The binder covers a sheet on the Cyclovirus capsid protein, where aromatic and aliphatic side chains lie among lysines and arginines, next to an arginine-rich loop. It is a minibinder of 70 residues. All structures and outcomes described here are model predictions, and none comes from an experiment.

Target sequence: MAYRRRRLVRRRPVYRRRRMFKPVRRRRFHRRRTPVLYCKLTRTVQAVVPPNTEYNLALHVALNDFAEHINLAPNFERVKVLRQTVRVFPQQNVSNTSTSRVGSYCLLPYHKPTPTTPINFPTALSIDKAKIFRCTKVGRMSFVPATRLDADATPANQTIRTDWRPEFEIGTTATLPILYTGMFCVENIGVAVGGSNANFTLVQDLYVRYKNQRSFIG

Starting binder: GEYDGMSEEERRDFELFMRINEEQERRYREESGDELNEVYREIYVFEDGSITIIEEDANGNVYVYPYEEQ

In the starting design, the binder's first strand pairs with the target sheet, with Ile43 and Val45 forming backbone hydrogen bonds to target Tyr38 and Val36. Its first helix lays Phe14, Phe17 and Met18 around target Tyr207, while binder Glu10 forms salt bridges with target Lys80 and Arg209. Each variant makes one swap in the template, meaning the best binder so far, and is compared with it.

## Position 60

With glutamine in place of Gly60, the computed outcome is flat for binding. The glycine, in the third strand, has no steady target contact, and glutamine only grazes target Tyr15 in a shifted pose. So light a touch apparently adds little, and the starting design remains the template.

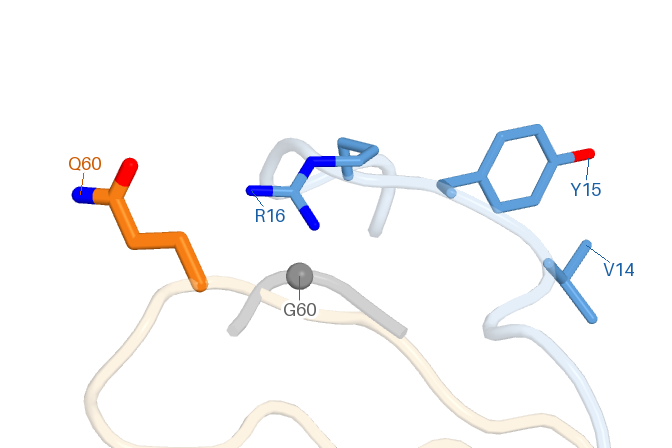
Glutamine (orange) in place of Gly60 (gray), with target Val14, Tyr15 and Arg16 in blue. These views use one predicted model apiece and draw its polar contacts as dashes; the description keeps to bonds found in a majority of the models.

## Position 14, alanine

Once alanine is in place of Phe14, predicted affinity is essentially unchanged. The ring on this helix position rests against target Leu82, Arg83 and Tyr207, whereas alanine meets target Tyr38. The binder resettles, losing the Glu10 salt bridge to target Lys80 but bringing Met18 against target Leu82, which may help offset the missing ring. The template keeps Phe14.

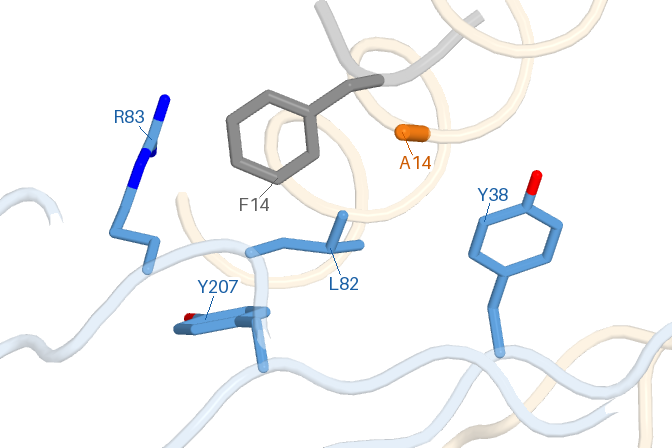
Alanine in place of Phe14, with target Tyr38, Leu82, Arg83 and Tyr207.

## Position 43

Arginine in place of Ile43 is a large predicted setback. Isoleucine lies against target Tyr38 and pairs with its backbone, but with arginine the binder cannot be placed reliably. A β-branched hydrophobic residue suits a pairing strand, and a long cation probably fits poorly on so basic a surface. Ile43 stays.

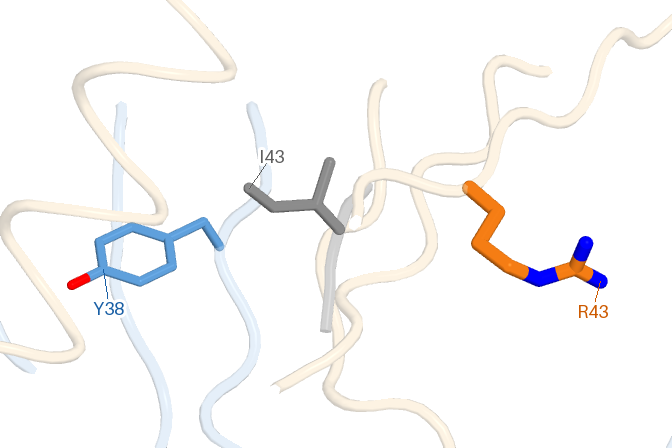
Arginine in place of Ile43, overlaid on the template's pose, with target Tyr38.

## Position 58

Modelled affinity with valine in place of Ala58 stands level with that of the template. The pose moves, but neither residue holds a contact with the target from this loop, so the extra hydrophobic bulk seems to have nothing to cover. The swap is not kept.

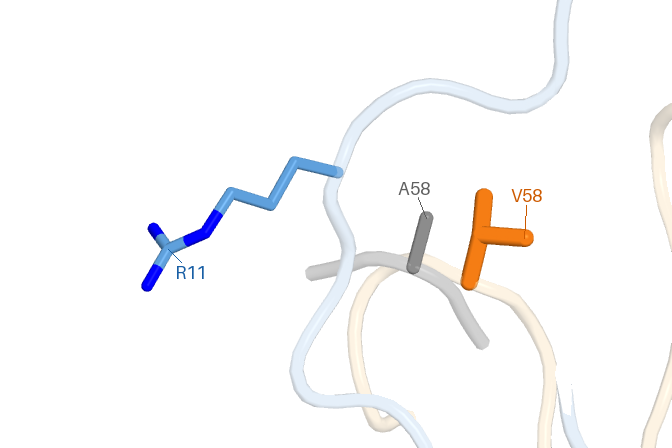
Valine in place of Ala58, with target Arg11.

## Position 59, phenylalanine

The variant with phenylalanine in place of Asn59 is predicted to bind about as well as the template. Neither loop residue engages the target steadily. As the pose adjusts, binder Glu9 and Asp13 gain salt bridges to target Arg33, while binder Phe14 and Phe46 leave target Tyr207 and Pro35, respectively. These changes may cancel, and the template is unchanged.

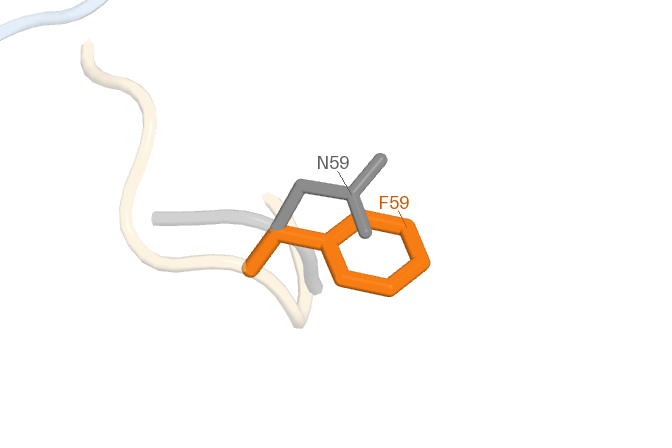
Phenylalanine in place of Asn59, with the template overlaid on the new pose.

## Position 6

Glutamine in place of Met6 computes as flat for binding. Both side chains reach from a binder loop to target Leu82 and Arg165, despite a change in pose. Glutamine is polar but similar in length, which suggests that reach matters more here than hydrophobicity. Met6 is retained.

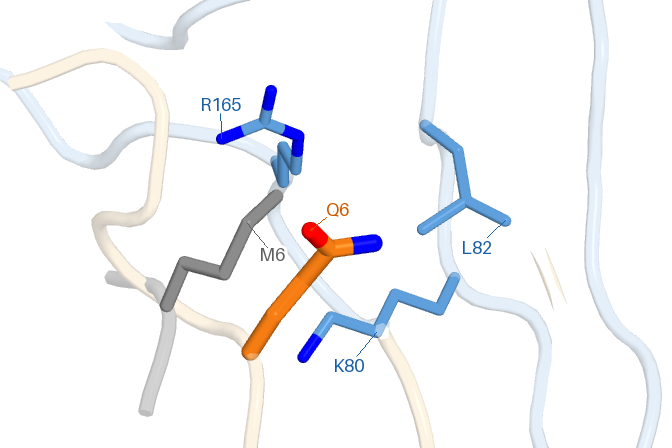
Glutamine in place of Met6, with target Lys80, Leu82 and Arg165.

## Position 40

With phenylalanine in place of Tyr40, affinity is expected to stay about the same. The loop tyrosine leans on target Glu68, while phenylalanine, in a shifted pose, lies against target Arg5. The hydroxyl appears dispensable in this template, but removing it brings no advantage and Tyr40 stays.

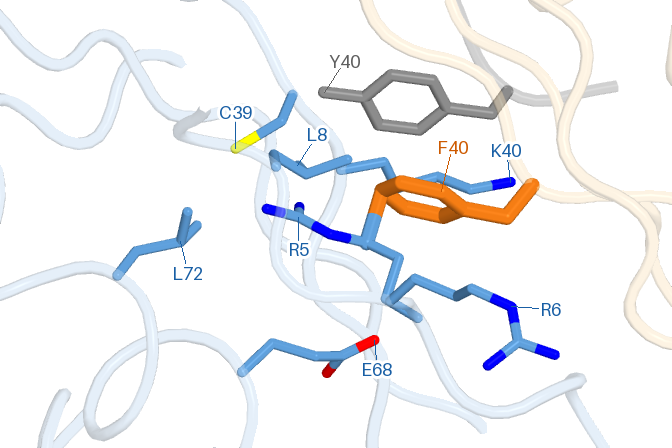
Phenylalanine in place of Tyr40, with target Arg5, Arg6, Leu8, Cys39, Lys40, Glu68 and Leu72.

## Position 59, arginine

Arginine in place of Asn59 is a neutral change in the prediction and is not carried forward. The pose shifts, yet arginine finds no lasting partner on the target. With amide, aromatic and cationic side chains faring alike, this position probably lies outside the working interface.

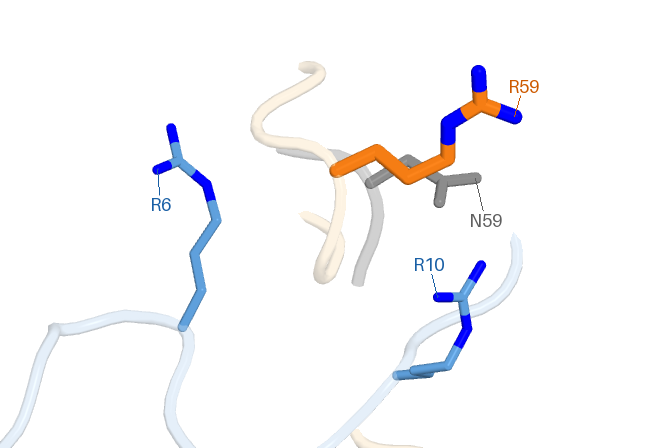
Arginine in place of Asn59, with the template overlaid on the new pose and target Arg6 and Arg10 shown.

## Position 21

Predicted affinity with methionine in place of Asn21 is on a par with the template's. From the first helix, asparagine just brushes target Tyr207, and methionine instead settles against target Lys40 as the binder moves. The new packing brings no clear benefit, so Asn21 remains.

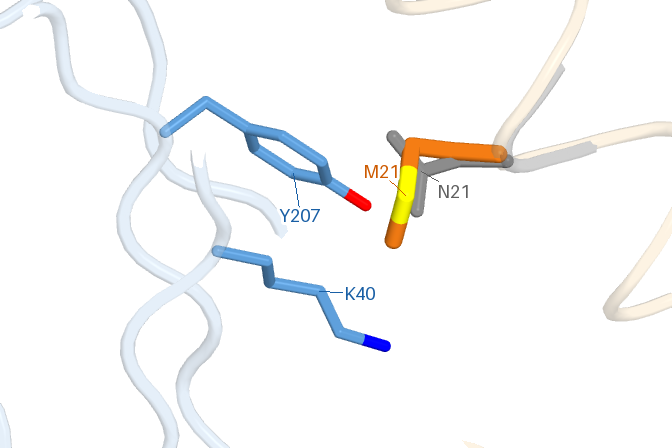
Methionine in place of Asn21, with the template overlaid on the new pose and target Lys40 and Tyr207 shown.

## Position 45

The variant with isoleucine in place of Val45 is predicted to be a better binder than the template. Both residues pair with the backbone of target Val36 and sit against target Tyr38. Isoleucine keeps the β-branching that suits a strand, and its extra carbon may fill the space more fully.

The pose also changes: binder Asp48 gains a salt bridge to target Arg33, while binder Phe14 and Ile43 lose their packing against target Tyr207 and Tyr38, respectively. The benefit therefore need not be wholly local. This variant becomes the template.

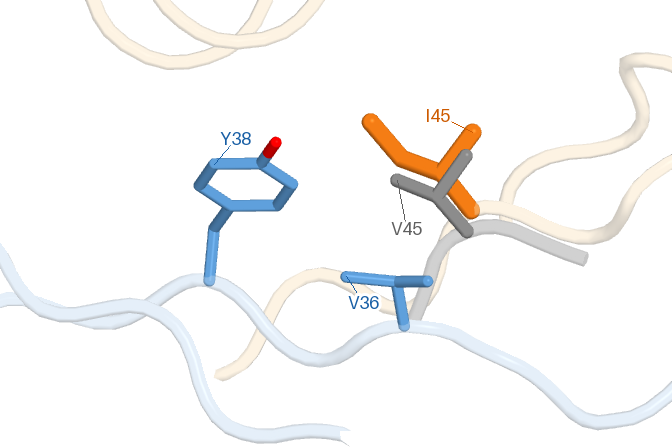
Isoleucine in place of Val45, with the earlier binder overlaid on the new pose and target Val36 and Tyr38 shown.

## Position 14, tyrosine

Against the Ile45 template, tyrosine in place of Phe14 gives a flat computed outcome. The ring stays on target Leu82, and packing against target Arg83 gives way to a hydrogen bond. Elsewhere, binder Phe46 reaches target Phe29 and binder Asp4 leaves target Trp164. Since alanine is also tolerated in the starting design, this position seems undemanding. Phe14 stays.

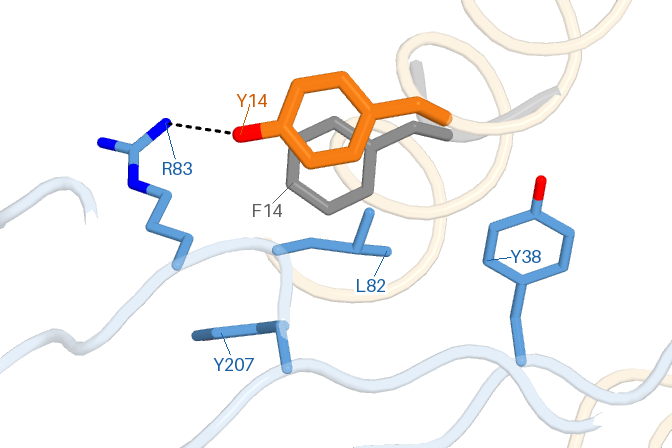
Tyrosine in place of Phe14, with target Tyr38, Leu82, Arg83 and Tyr207.

## Position 65

Once phenylalanine is in place of Tyr65, modelled affinity is about the same. The third-strand tyrosine has no stable contact, whereas phenylalanine meets target Val9 and Arg11. In the altered pose, target Arg33 gains packing from binder Glu47 but loses its salt bridge to binder Asp48. The exchange appears even, and the swap is dropped.

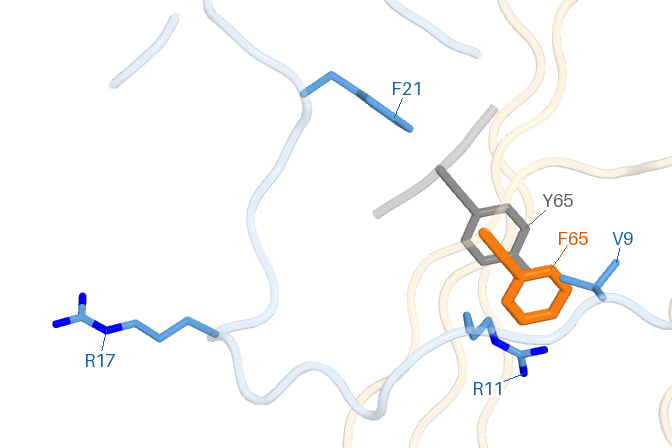
Phenylalanine in place of Tyr65, with target Val9, Arg11, Arg17 and Phe21.

## Position 17

Glutamate in place of Phe17 is a severe setback for predicted binding. Phenylalanine reaches from the helix to cover target Tyr38, Cys39 and Tyr207, and the glutamate variant has no dependable binding pose. The likely cause is the loss of aromatic packing, together with the cost of burying a carboxylate on a largely nonpolar patch. The template keeps Phe17.

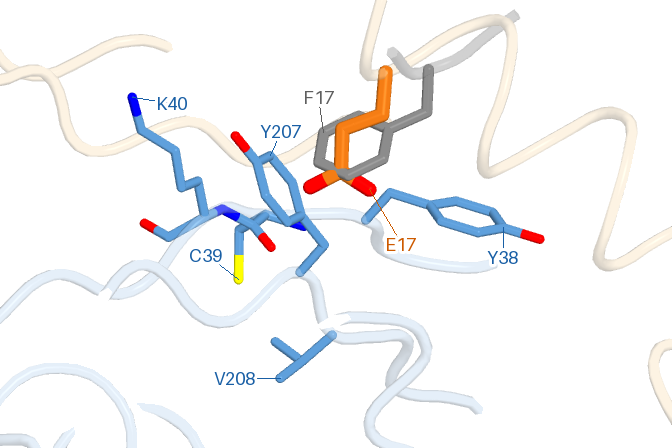
Glutamate in place of Phe17, overlaid on the template's pose, with target Tyr38, Cys39, Lys40, Tyr207 and Val208.

## Position 41

Predicted affinity with leucine in place of Arg41 stands far above that of the template. The first-strand arginine only skims target Tyr38, Cys39 and Lys40, and leucine touches the latter two just as lightly, so direct packing hardly explains the result. Removing a positive charge near target Lys40 plausibly relieves repulsion.

In the new pose, binder Glu9 and Asp13 form salt bridges with target Arg33, replacing the one from binder Asp48. Binder Phe14 returns to target Tyr207, while binder Tyr40 and Phe46 leave target Glu68 and Pro35. Leu41 joins Ile45 in the template.

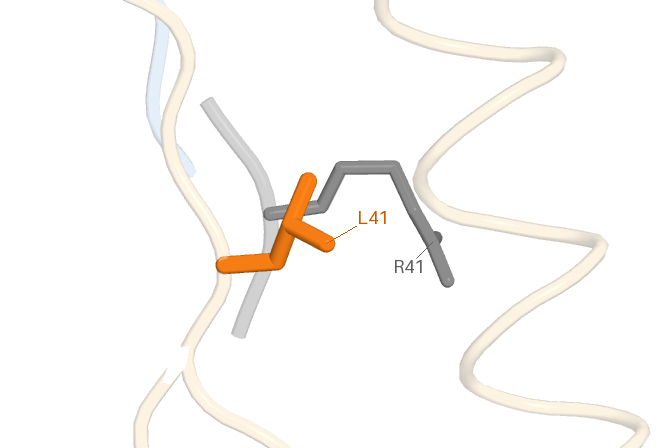
Leucine in place of Arg41 on the binder.

## Position 36

The variant with serine in place of Leu36 is expected to bind about as well as the template. Leucine rests on target Phe89 from a binder loop, while the small, polar serine scarcely reaches target Arg7. The accompanying shift takes binder Met6 off target Leu82, but also separates binder Arg29 from target Arg87. Less repulsion may compensate for less packing. Leu36 is retained.

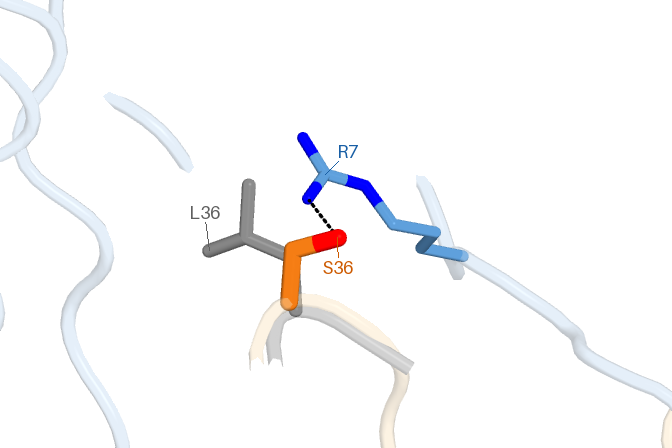
Serine in place of Leu36, with the template overlaid on the new pose and target Arg7 shown.

## Position 68

Isoleucine in place of the binder's Glu68 computes as flat for binding. Neither residue makes a persistent contact from this loop near the C terminus. The pose changes enough for binder Tyr40 to meet target Arg7 and binder Tyr44 to meet target Gln213, without evident benefit. The template is unchanged.

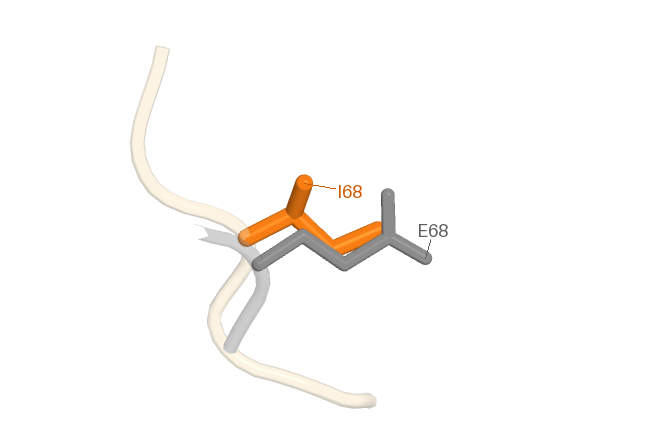
Isoleucine in place of binder Glu68, with the template overlaid on the new pose.

## Position 63

Once isoleucine is in place of Tyr63, predicted affinity is higher. Neither residue has a steady target contact, so the contacts at this position do not explain the gain. Isoleucine favors strands and may act through the way the third strand sits within the binder.

As the pose shifts, target Lys40 gains packing from binder Phe17 and a hydrogen bond from binder Asn21, while losing a salt bridge to binder Glu38. Binder Glu9 settles against target Arg33, binder Arg29 moves away from target Arg87, and binder Phe14 leaves target Tyr207. Ile63 is kept.

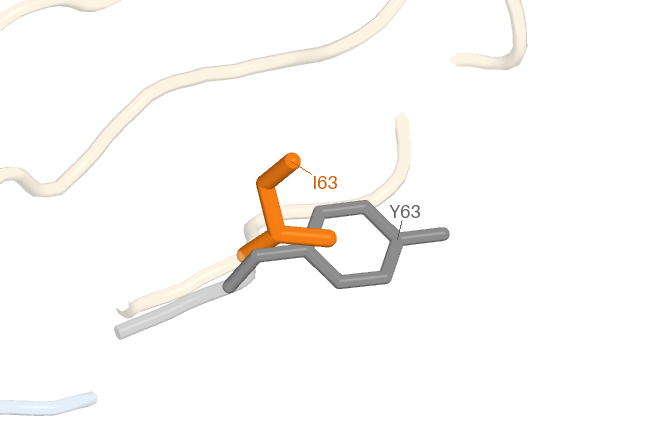
Isoleucine in place of Tyr63, with the earlier binder overlaid on the new pose.

## The resulting design

The best design overall carries Leu41, Ile45 and Ile63, and is predicted to bind far better than the starting design.

Final binder: GEYDGMSEEERRDFELFMRINEEQERRYREESGDELNEVYLEIYIFEDGSITIIEEDANGNVIVYPYEEQ

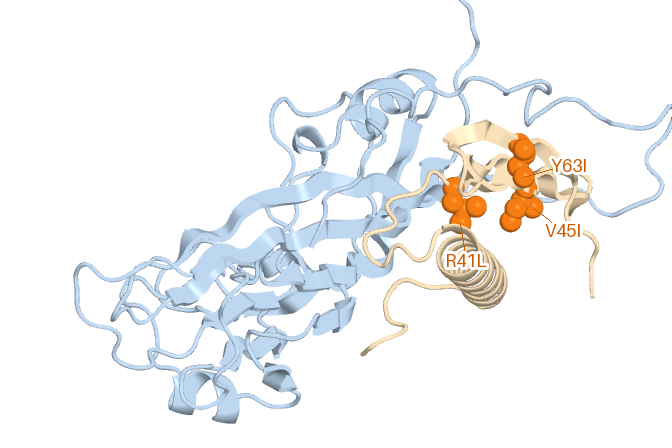
The whole final complex, with the target in pale blue, the binder in pale orange and the side chains that differ from the start as orange spheres.

## What the target wants

The predictions favor a binder strand that pairs with the target's backbone and carries aliphatic side chains. In the final design, binder Leu41, Ile43 and Ile45 pair with target Lys40, Tyr38 and Val36, respectively, and isoleucine is preferred to valine at position 45. Alongside the strand, they favor a hydrophobic ring at helix position 17, covering target Tyr38, Cys39 and Tyr207.

Around this core, the modelled interface sets acidic residues against basic ones: binder Glu9 and Asp13 with target Arg33, binder Glu10 with target Lys80 and Arg209, binder Glu25 with target Arg140, and binder Glu47 with target Arg32. No variant tests these acids directly. Binder positions 6, 14, 21, 36 and 40 touch the target but tolerate the swaps tried. Swaps away from the interface are mostly neutral, although isoleucine is favored over tyrosine at position 63.

The main things to avoid, according to the predictions, are arginine at binder positions 41 and 43 and glutamate at position 17. Even on this strongly basic target, they favor keeping acidic side chains at the rim and hydrophobic ones at the centre.